Scientist: How does a small binder cover a helical surface where greasy side chains lie among charged ones? The target is a manganese transport regulator from Eubacteriales, and the minibinder has 63 residues.

Target: MEKLTIAMQNYLETIYEIAVNNNDEHSGVRLSDIAAKLNVSKASVNNAISVLVNAGYVKSEKYQDVFLTENGIETAKLLTSRHEVIKKLFTDVLGVDDETANEDACAIEHVISREAIQKIKDFLDKHKN

Starting binder: SPRKFDRQEVLDWLQQIIAHGRRIGQIQDNNPPGDPAAAAEIEQLEAEVDELLRKIAARLFAD

Predicted structure:
Amino acid sequence: MEKLTIAMQNYLETIYEIAVNNNDEHSGVRLSDIAAKLNVSKASVNNAISVLVNAGYVKSEKYQDVFLTENGIETAKLLTSRHEVIKKLFTDVLGVDDETANEDACAIEHVISREAIQKIKDFLDKHKN
Amino acid sequence: SPRKFDRQEVLDWLQQIIAHGRRIGQIQDNNPPGDPAAAAEIEQLEAEVDELLRKIAARLFAD
Repeated sequence: MEKLTIAMQNYLETIYEIAVNNNDEHSGVRLSDIAAKLNVSKASVNNAISVLVNAGYVKSEKYQDVFLTENGIETAKLLTSRHEVIKKLFTDVLGVDDETANEDACAIEHVISREAIQKIKDFLDKHKN
Repeated sequence: SPRKFDRQEVLDWLQQIIAHGRRIGQIQDNNPPGDPAAAAEIEQLEAEVDELLRKIAARLFAD
């Protein structure tokens, strides 16, 4: 997986969320919807889309919707899965409230290793009782 | 007596990781791609995150 900045990972996750809400992860996503959800300019969205296209995570034709590639979908699913695992550690094990846990999970999901996530998953599976 | 799982200690380490993640994001946003000083700072922050994650893992799986 080519390394993306934290900001670009946030764009990729947002595109995935919008696609799923439109129908599924293969759905087209409008640049205006990305801009609105992130509260950023369309110019910023265009720049982010260019980076994600060059890195192989999305595809975009001039004047058309943005689509996730297979690599884009897999990466977005990985980030979402990390988020849920970390959030669960905060809420279920550490007693952190849902809103705080969600914010903290968003901050950690971009810097955590695959090994660490797997260890946390294993811990949660042992202690879900 | 041993405390196999100190919630506050693990929370403190996670808060440090959060602070490092936010700092990494700031560096990435405020510096041109490939800037050597920015890359070196990010690498150091990532190493510190890895160390904190090792501490958390050890605490969660301590006997």

Colleague: The structures and binding changes are all computed, not measured. Each step compares one binder mutation with the parent sequence, the best design so far.

Scientist: Any binding benefit from Leu11 to Glu, in helix 1?

Colleague: None. It's a predicted liability. Leucine lies against the target's Phe90 and Leu94, where a charge is probably costly to bury. The variant can't be placed reliably.

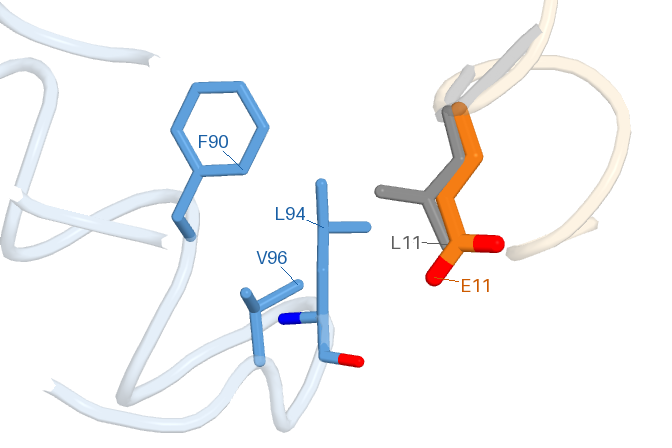
Leu11 to Glu near target Phe90, Leu94 and Val96, with the old side chain gray, the new orange and target residues blue. Throughout, dashed lines are the polar contacts of just the one model drawn; only those that persist from model to model count as bonds in the text.

Scientist: Say what Gln28 to Met, in helix 1, does to the interaction.

Colleague: It loosens the predicted interaction greatly. Glutamine touches target Thr5 and hydrogen-bonds to the backbone of target Ile6. Methionine can't replace that bond, a plausible cause, though the variant's placement is uncertain.

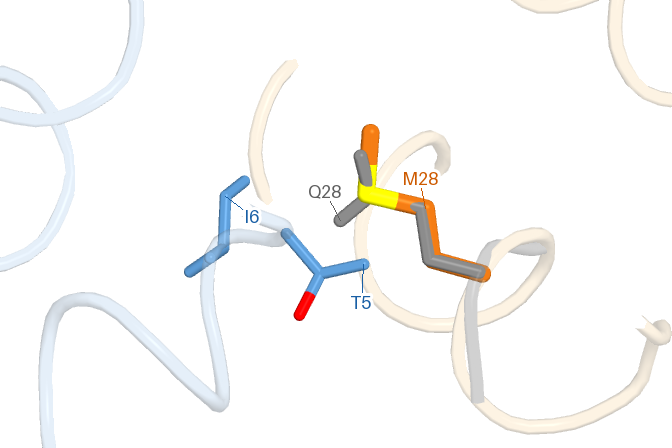
Gln28 to Met, overlaid on the earlier design's pose, beside target Thr5 and Ile6.

Scientist: Is Leu60 to Asp, in helix 2, likely to hurt?

Colleague: Yes, predicted binding suffers. Leucine rests against target Phe123, and a short, charged aspartate seems a poor partner for that ring. No dependable arrangement emerges.

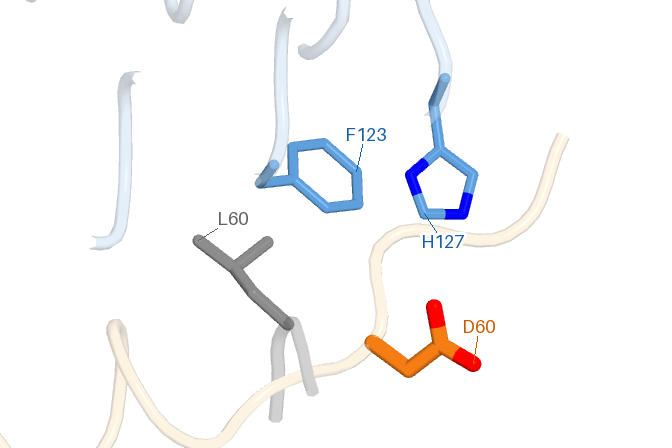
Leu60 to Asp near target Phe123 and His127.

Scientist: Where does the loop mutation Phe5 to Ile stand against the parent sequence?

Colleague: Behind it in predicted binding. Phenylalanine spans target Val93, Leu94 and Phe123. Isoleucine may lack the reach, but its contacts are unresolved.

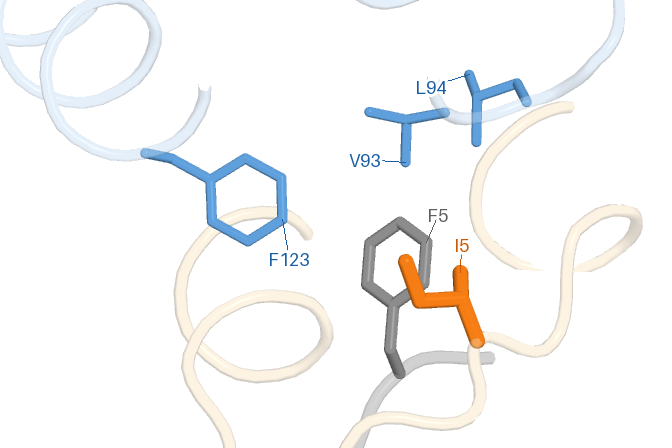
Phe5 to Ile near target Val93, Leu94 and Phe123.

Scientist: Categorise Ala57 to Ile, in helix 2: affinity-enhancing, reducing or neutral.

Colleague: Strongly enhancing, by prediction, so it joins the parent sequence. Alanine only grazes target Lys119, while isoleucine settles against both it and target Ala116. Filling that space apparently outweighs binder Phe61 losing touch with the lysine.

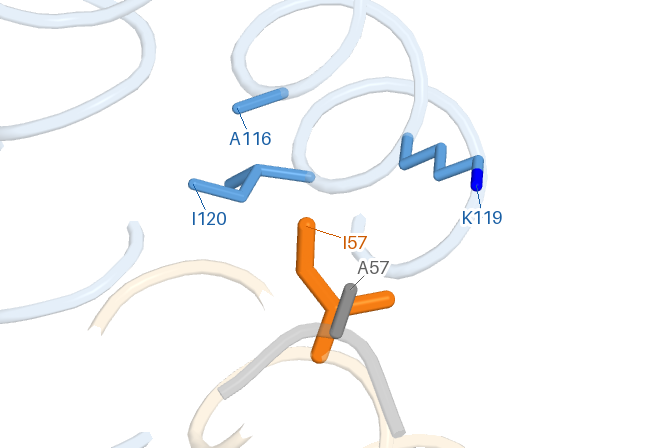
Ala57 to Ile near target Ala116, Lys119 and Ile120.

Scientist: With Val10 to Tyr, in helix 1, should we expect improvement?

Colleague: No, expect a steep decline. Both side chains meet target Leu94, but binder Leu11 leaves target Phe90, and binder Gln15 loses its hydrogen bond to target Asp104. The ring may wedge the helix away.

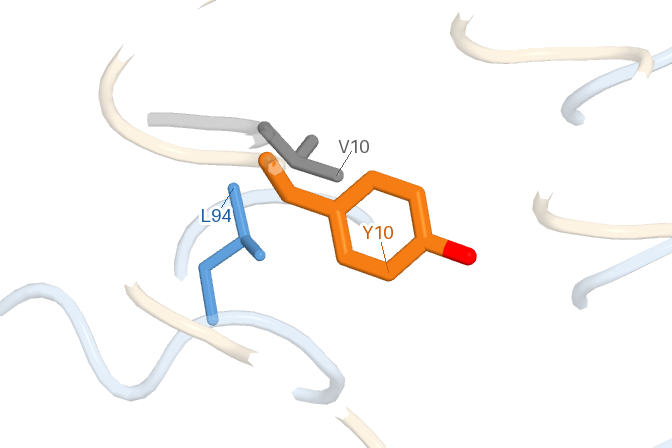
Val10 to Tyr beside target Leu94.

Scientist: Any benefit from Arg3 to Tyr, in the loop?

Colleague: Yes, a predicted benefit, and it's carried forward. Arginine has no lasting partner, whereas tyrosine reaches target Val93, Phe123 and His127, probably extending the buried surface. Binder Arg7 also gains a hydrogen bond to target Leu94's backbone, and binder Glu46 a salt bridge to target Lys3.

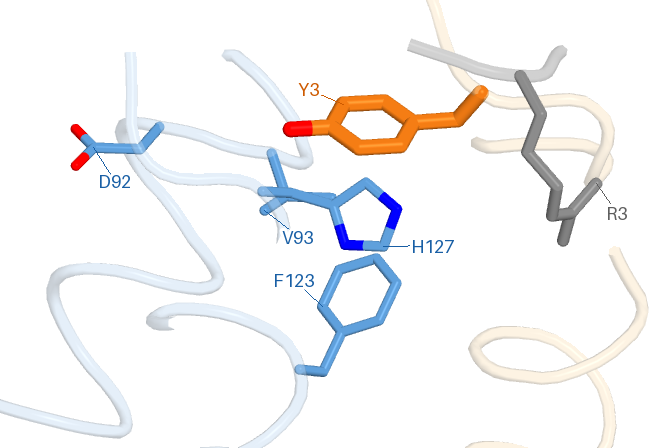
Arg3 to Tyr near target Val93, Phe123 and His127.

Scientist: What does Asp29 to Asn, in helix 1, do to the interaction?

Colleague: Nothing notable; the modelled interaction holds, and Asp29 stays. Either residue merely brushes target Ala7, so the charge seems unimportant. The binder's Glu46 salt bridge disappears without evident cost.

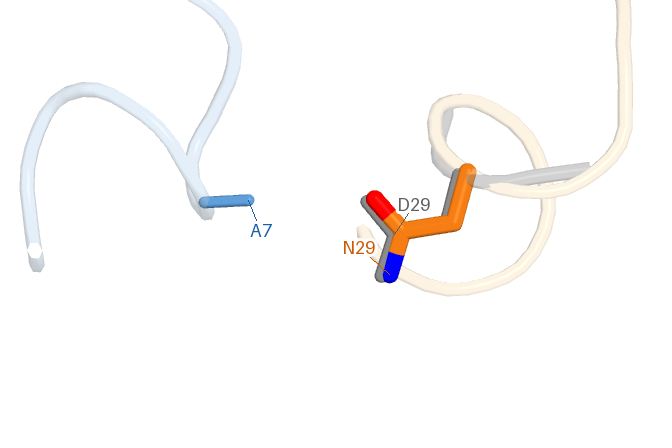
Asp29 to Asn beside target Ala7.

Scientist: Is Arg7 to Gln, in helix 1, likely to hurt?

Colleague: No, predicted binding stays about the same. Glutamine keeps the contact with target Leu94 and moves the hydrogen bond to target Val93's backbone, so a neutral donor seems adequate. Binder Val49 gains target Val111, while binder Glu46 loses its bridge. Arginine stays.

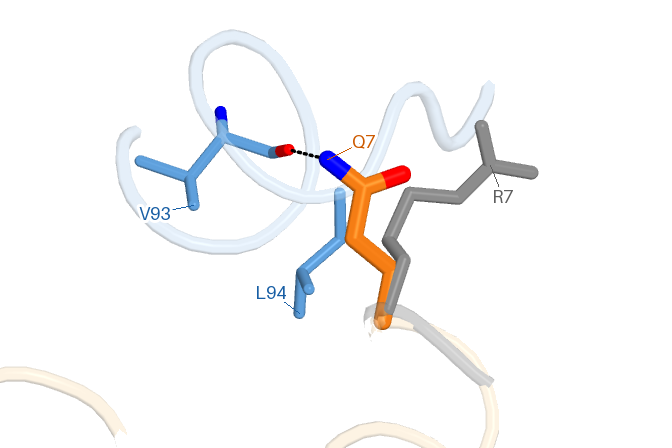
Arg7 to Gln near target Val93 and Leu94.

Scientist: Where does Leu11 to Met stand?

Colleague: Level with the parent sequence in the predictions, so it isn't adopted. Methionine keeps target Phe90 and Leu94 and adds Val96, though the binder's Gln15 and Glu46 lose their polar links. Unlike glutamate, it preserves the greasy character this spot seems to need.

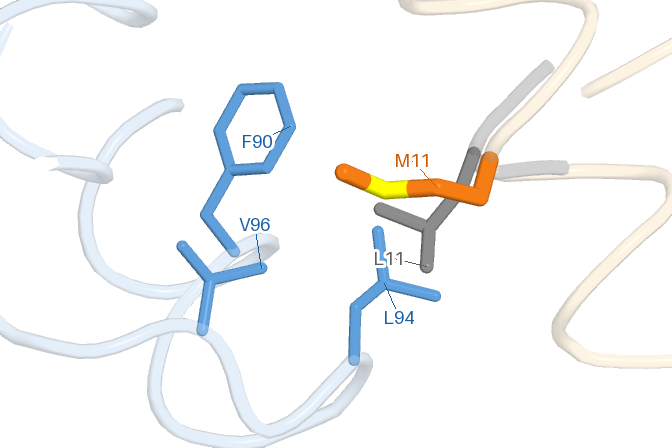
Leu11 to Met near target Phe90, Leu94 and Val96.

Scientist: How would you categorise Ile57 to Val?

Colleague: Affinity-neutral, as modelled, and isoleucine remains. Valine retains target Lys119 but not Ala116. Binder Val49 gains target Val111, and binder Arg7 loses its hydrogen bond. A branched side chain larger than alanine appears sufficient.

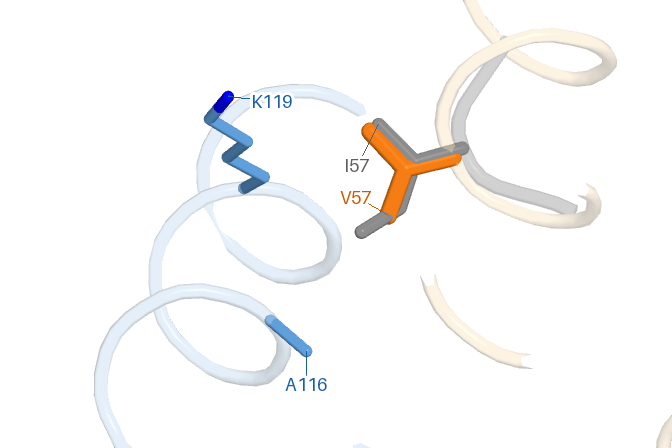
Ile57 to Val near target Ala116 and Lys119.

Scientist: Should we expect Val10 to Trp to improve the binder?

Colleague: No, expect a large decline. Tryptophan reaches target Leu89 as well as Leu94, but binder Leu11 loses target Phe90, and the binder's Gln15 and Glu46 links break. As with tyrosine, the bulk probably disturbs the surrounding fit.

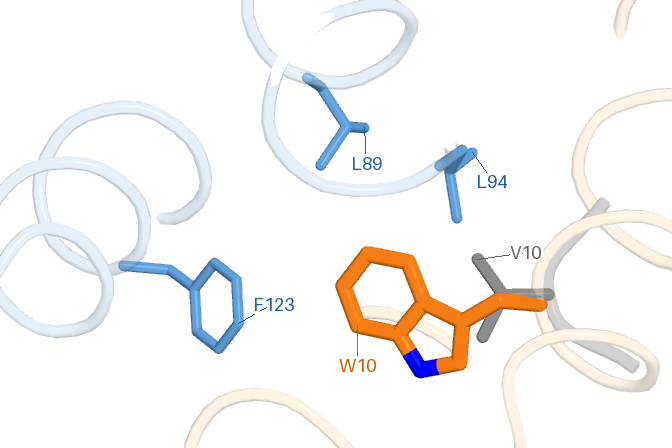
Val10 to Trp near target Leu89, Leu94 and Phe123.

Scientist: Any binding benefit from Gly25 to Phe, in helix 1?

Colleague: No predicted benefit, no harm, so glycine stays. It hardly reaches target Ile6, while the ring covers target Ile6 and Ala7, and binder Val49 meets target Val111. The contacts don't explain why nothing is gained.

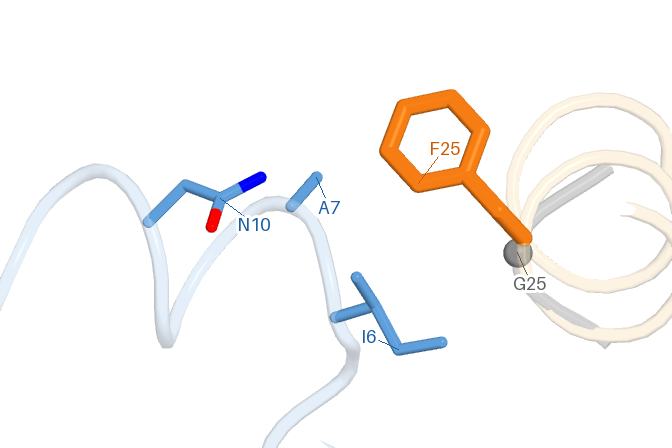
Gly25 to Phe near target Ile6, Ala7 and Asn10.

Scientist: Say what Ile17 to Ala, in helix 1, does.

Colleague: It loosens the computed interaction. Isoleucine sits against target Ile108, which alanine scarcely reaches. Target Ala107 passes from binder Ile18 to binder Arg22, and binder Val49 gains target Val111, but these shifts apparently can't repay the lost hydrophobic contact.

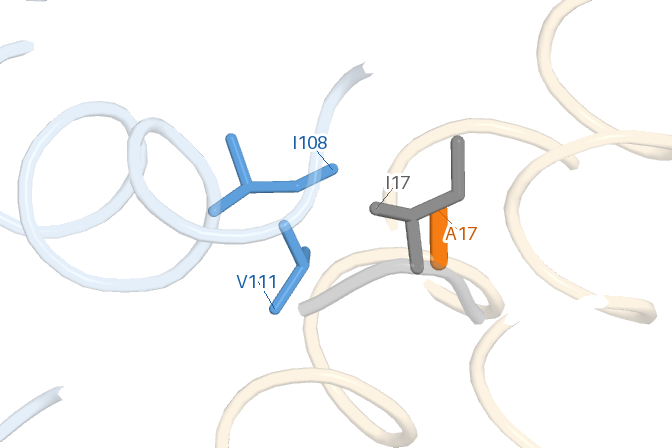
Ile17 to Ala near target Ile108 and Val111.

Scientist: Is Ile18 to Ala, next door, likely to hurt?

Colleague: No, it's predicted to help, and it enters the parent sequence. Alanine keeps target Asp104 and Ile108 but releases Ala107. Binder Leu11 gains target Val96, binder Leu14 gains target Leu89, and binder Arg7's hydrogen bond moves from target Leu94's backbone to Val93's. Less bulk may let the helix seat better, even though binder Gln15 loses target Asp104 and binder Ile57 loses target Ala116.

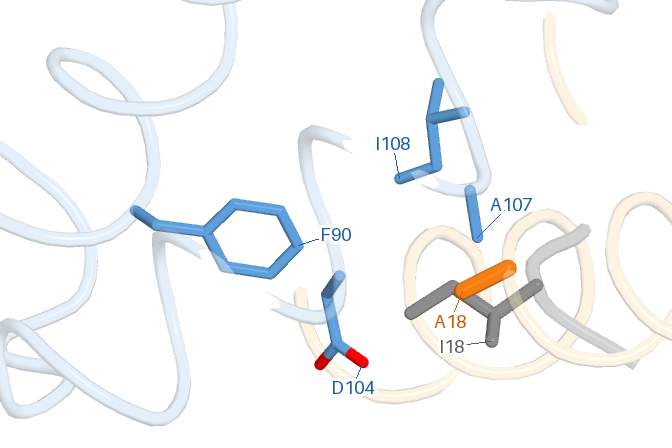
Ile18 to Ala near target Asp104, Ala107 and Ile108.

Scientist: Where does Leu53 to Thr, in helix 2, stand?

Colleague: Level in predicted binding, so leucine stays. It contacts target Ile112 and Ala116, while threonine just skims the latter. That packing seems to contribute little.

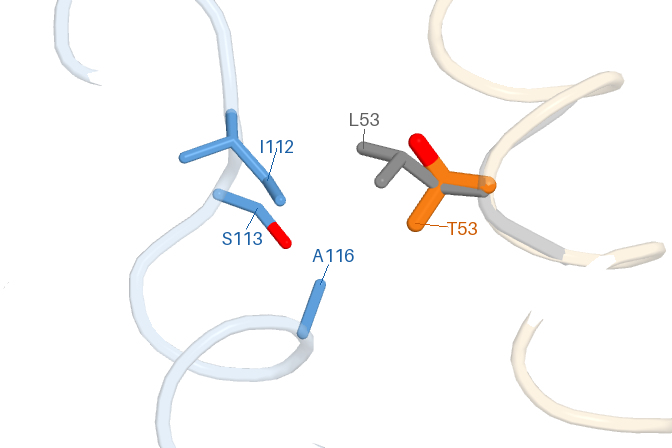
Leu53 to Thr near target Ile112, Ser113 and Ala116.

Scientist: Categorise Gly21 to Ser, in helix 1.

Colleague: Affinity-neutral by prediction, and not kept. Glycine lightly touches target Ile6, Ala107 and Val111. Serine fits against the last two and hydrogen-bonds to that alanine's backbone, perhaps only repaying the cost of stripping water from its hydroxyl.

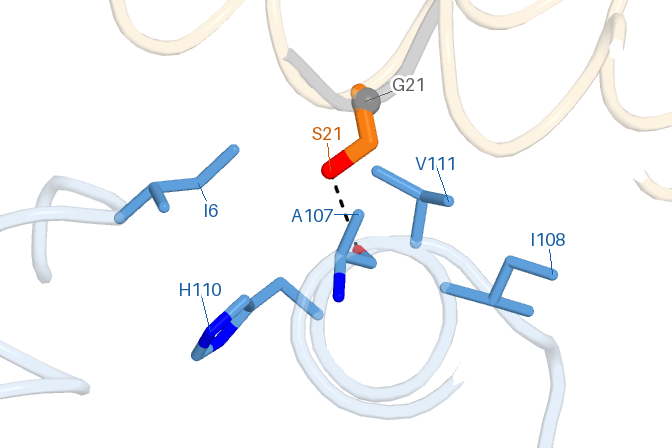
Gly21 to Ser near target Ile6, Ala107 and Val111.

Scientist: Which design is best overall?

Colleague: The one combining Ala57 to Ile, Arg3 to Tyr and Ile18 to Ala. Its predicted binding is far better than the start's, and its interface is modelled with confidence.

Final binder: SPYKFDRQEVLDWLQQIAAHGRRIGQIQDNNPPGDPAAAAEIEQLEAEVDELLRKIIARLFAD

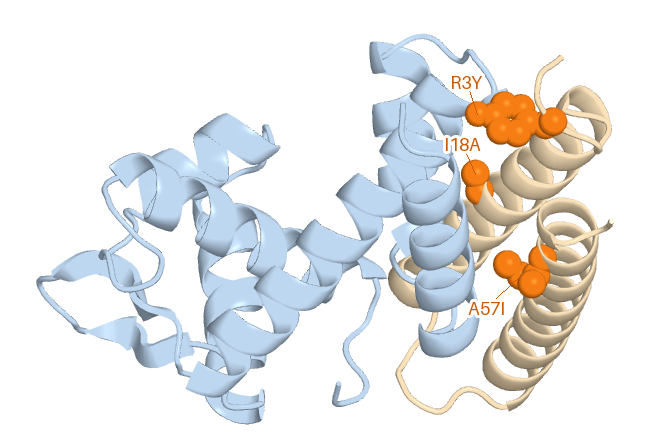
The final complex, with the target pale blue, the binder pale orange and side chains that differ from the start as orange spheres.

Scientist: So what does this target want from a binder?

Colleague: The predictions favor a fitted hydrophobic face. That means aromatics at binder positions 3 and 5 against target Val93 and Phe123, leucine or methionine at 11 against target Phe90 and Leu94, and isoleucine at 17 against target Ile108. On helix 2, they favor isoleucine or valine at 57 beside target Lys119, and leucine at 60 against target Phe123. Among polar contacts, they favor keeping binder Gln28 bonded to target Ile6's backbone.

They also favor restraint, with valine at binder position 10 and alanine at 18. They disfavor large rings at 10, acidic side chains at 11 and 60, and trimming the side chains at 5 and 17.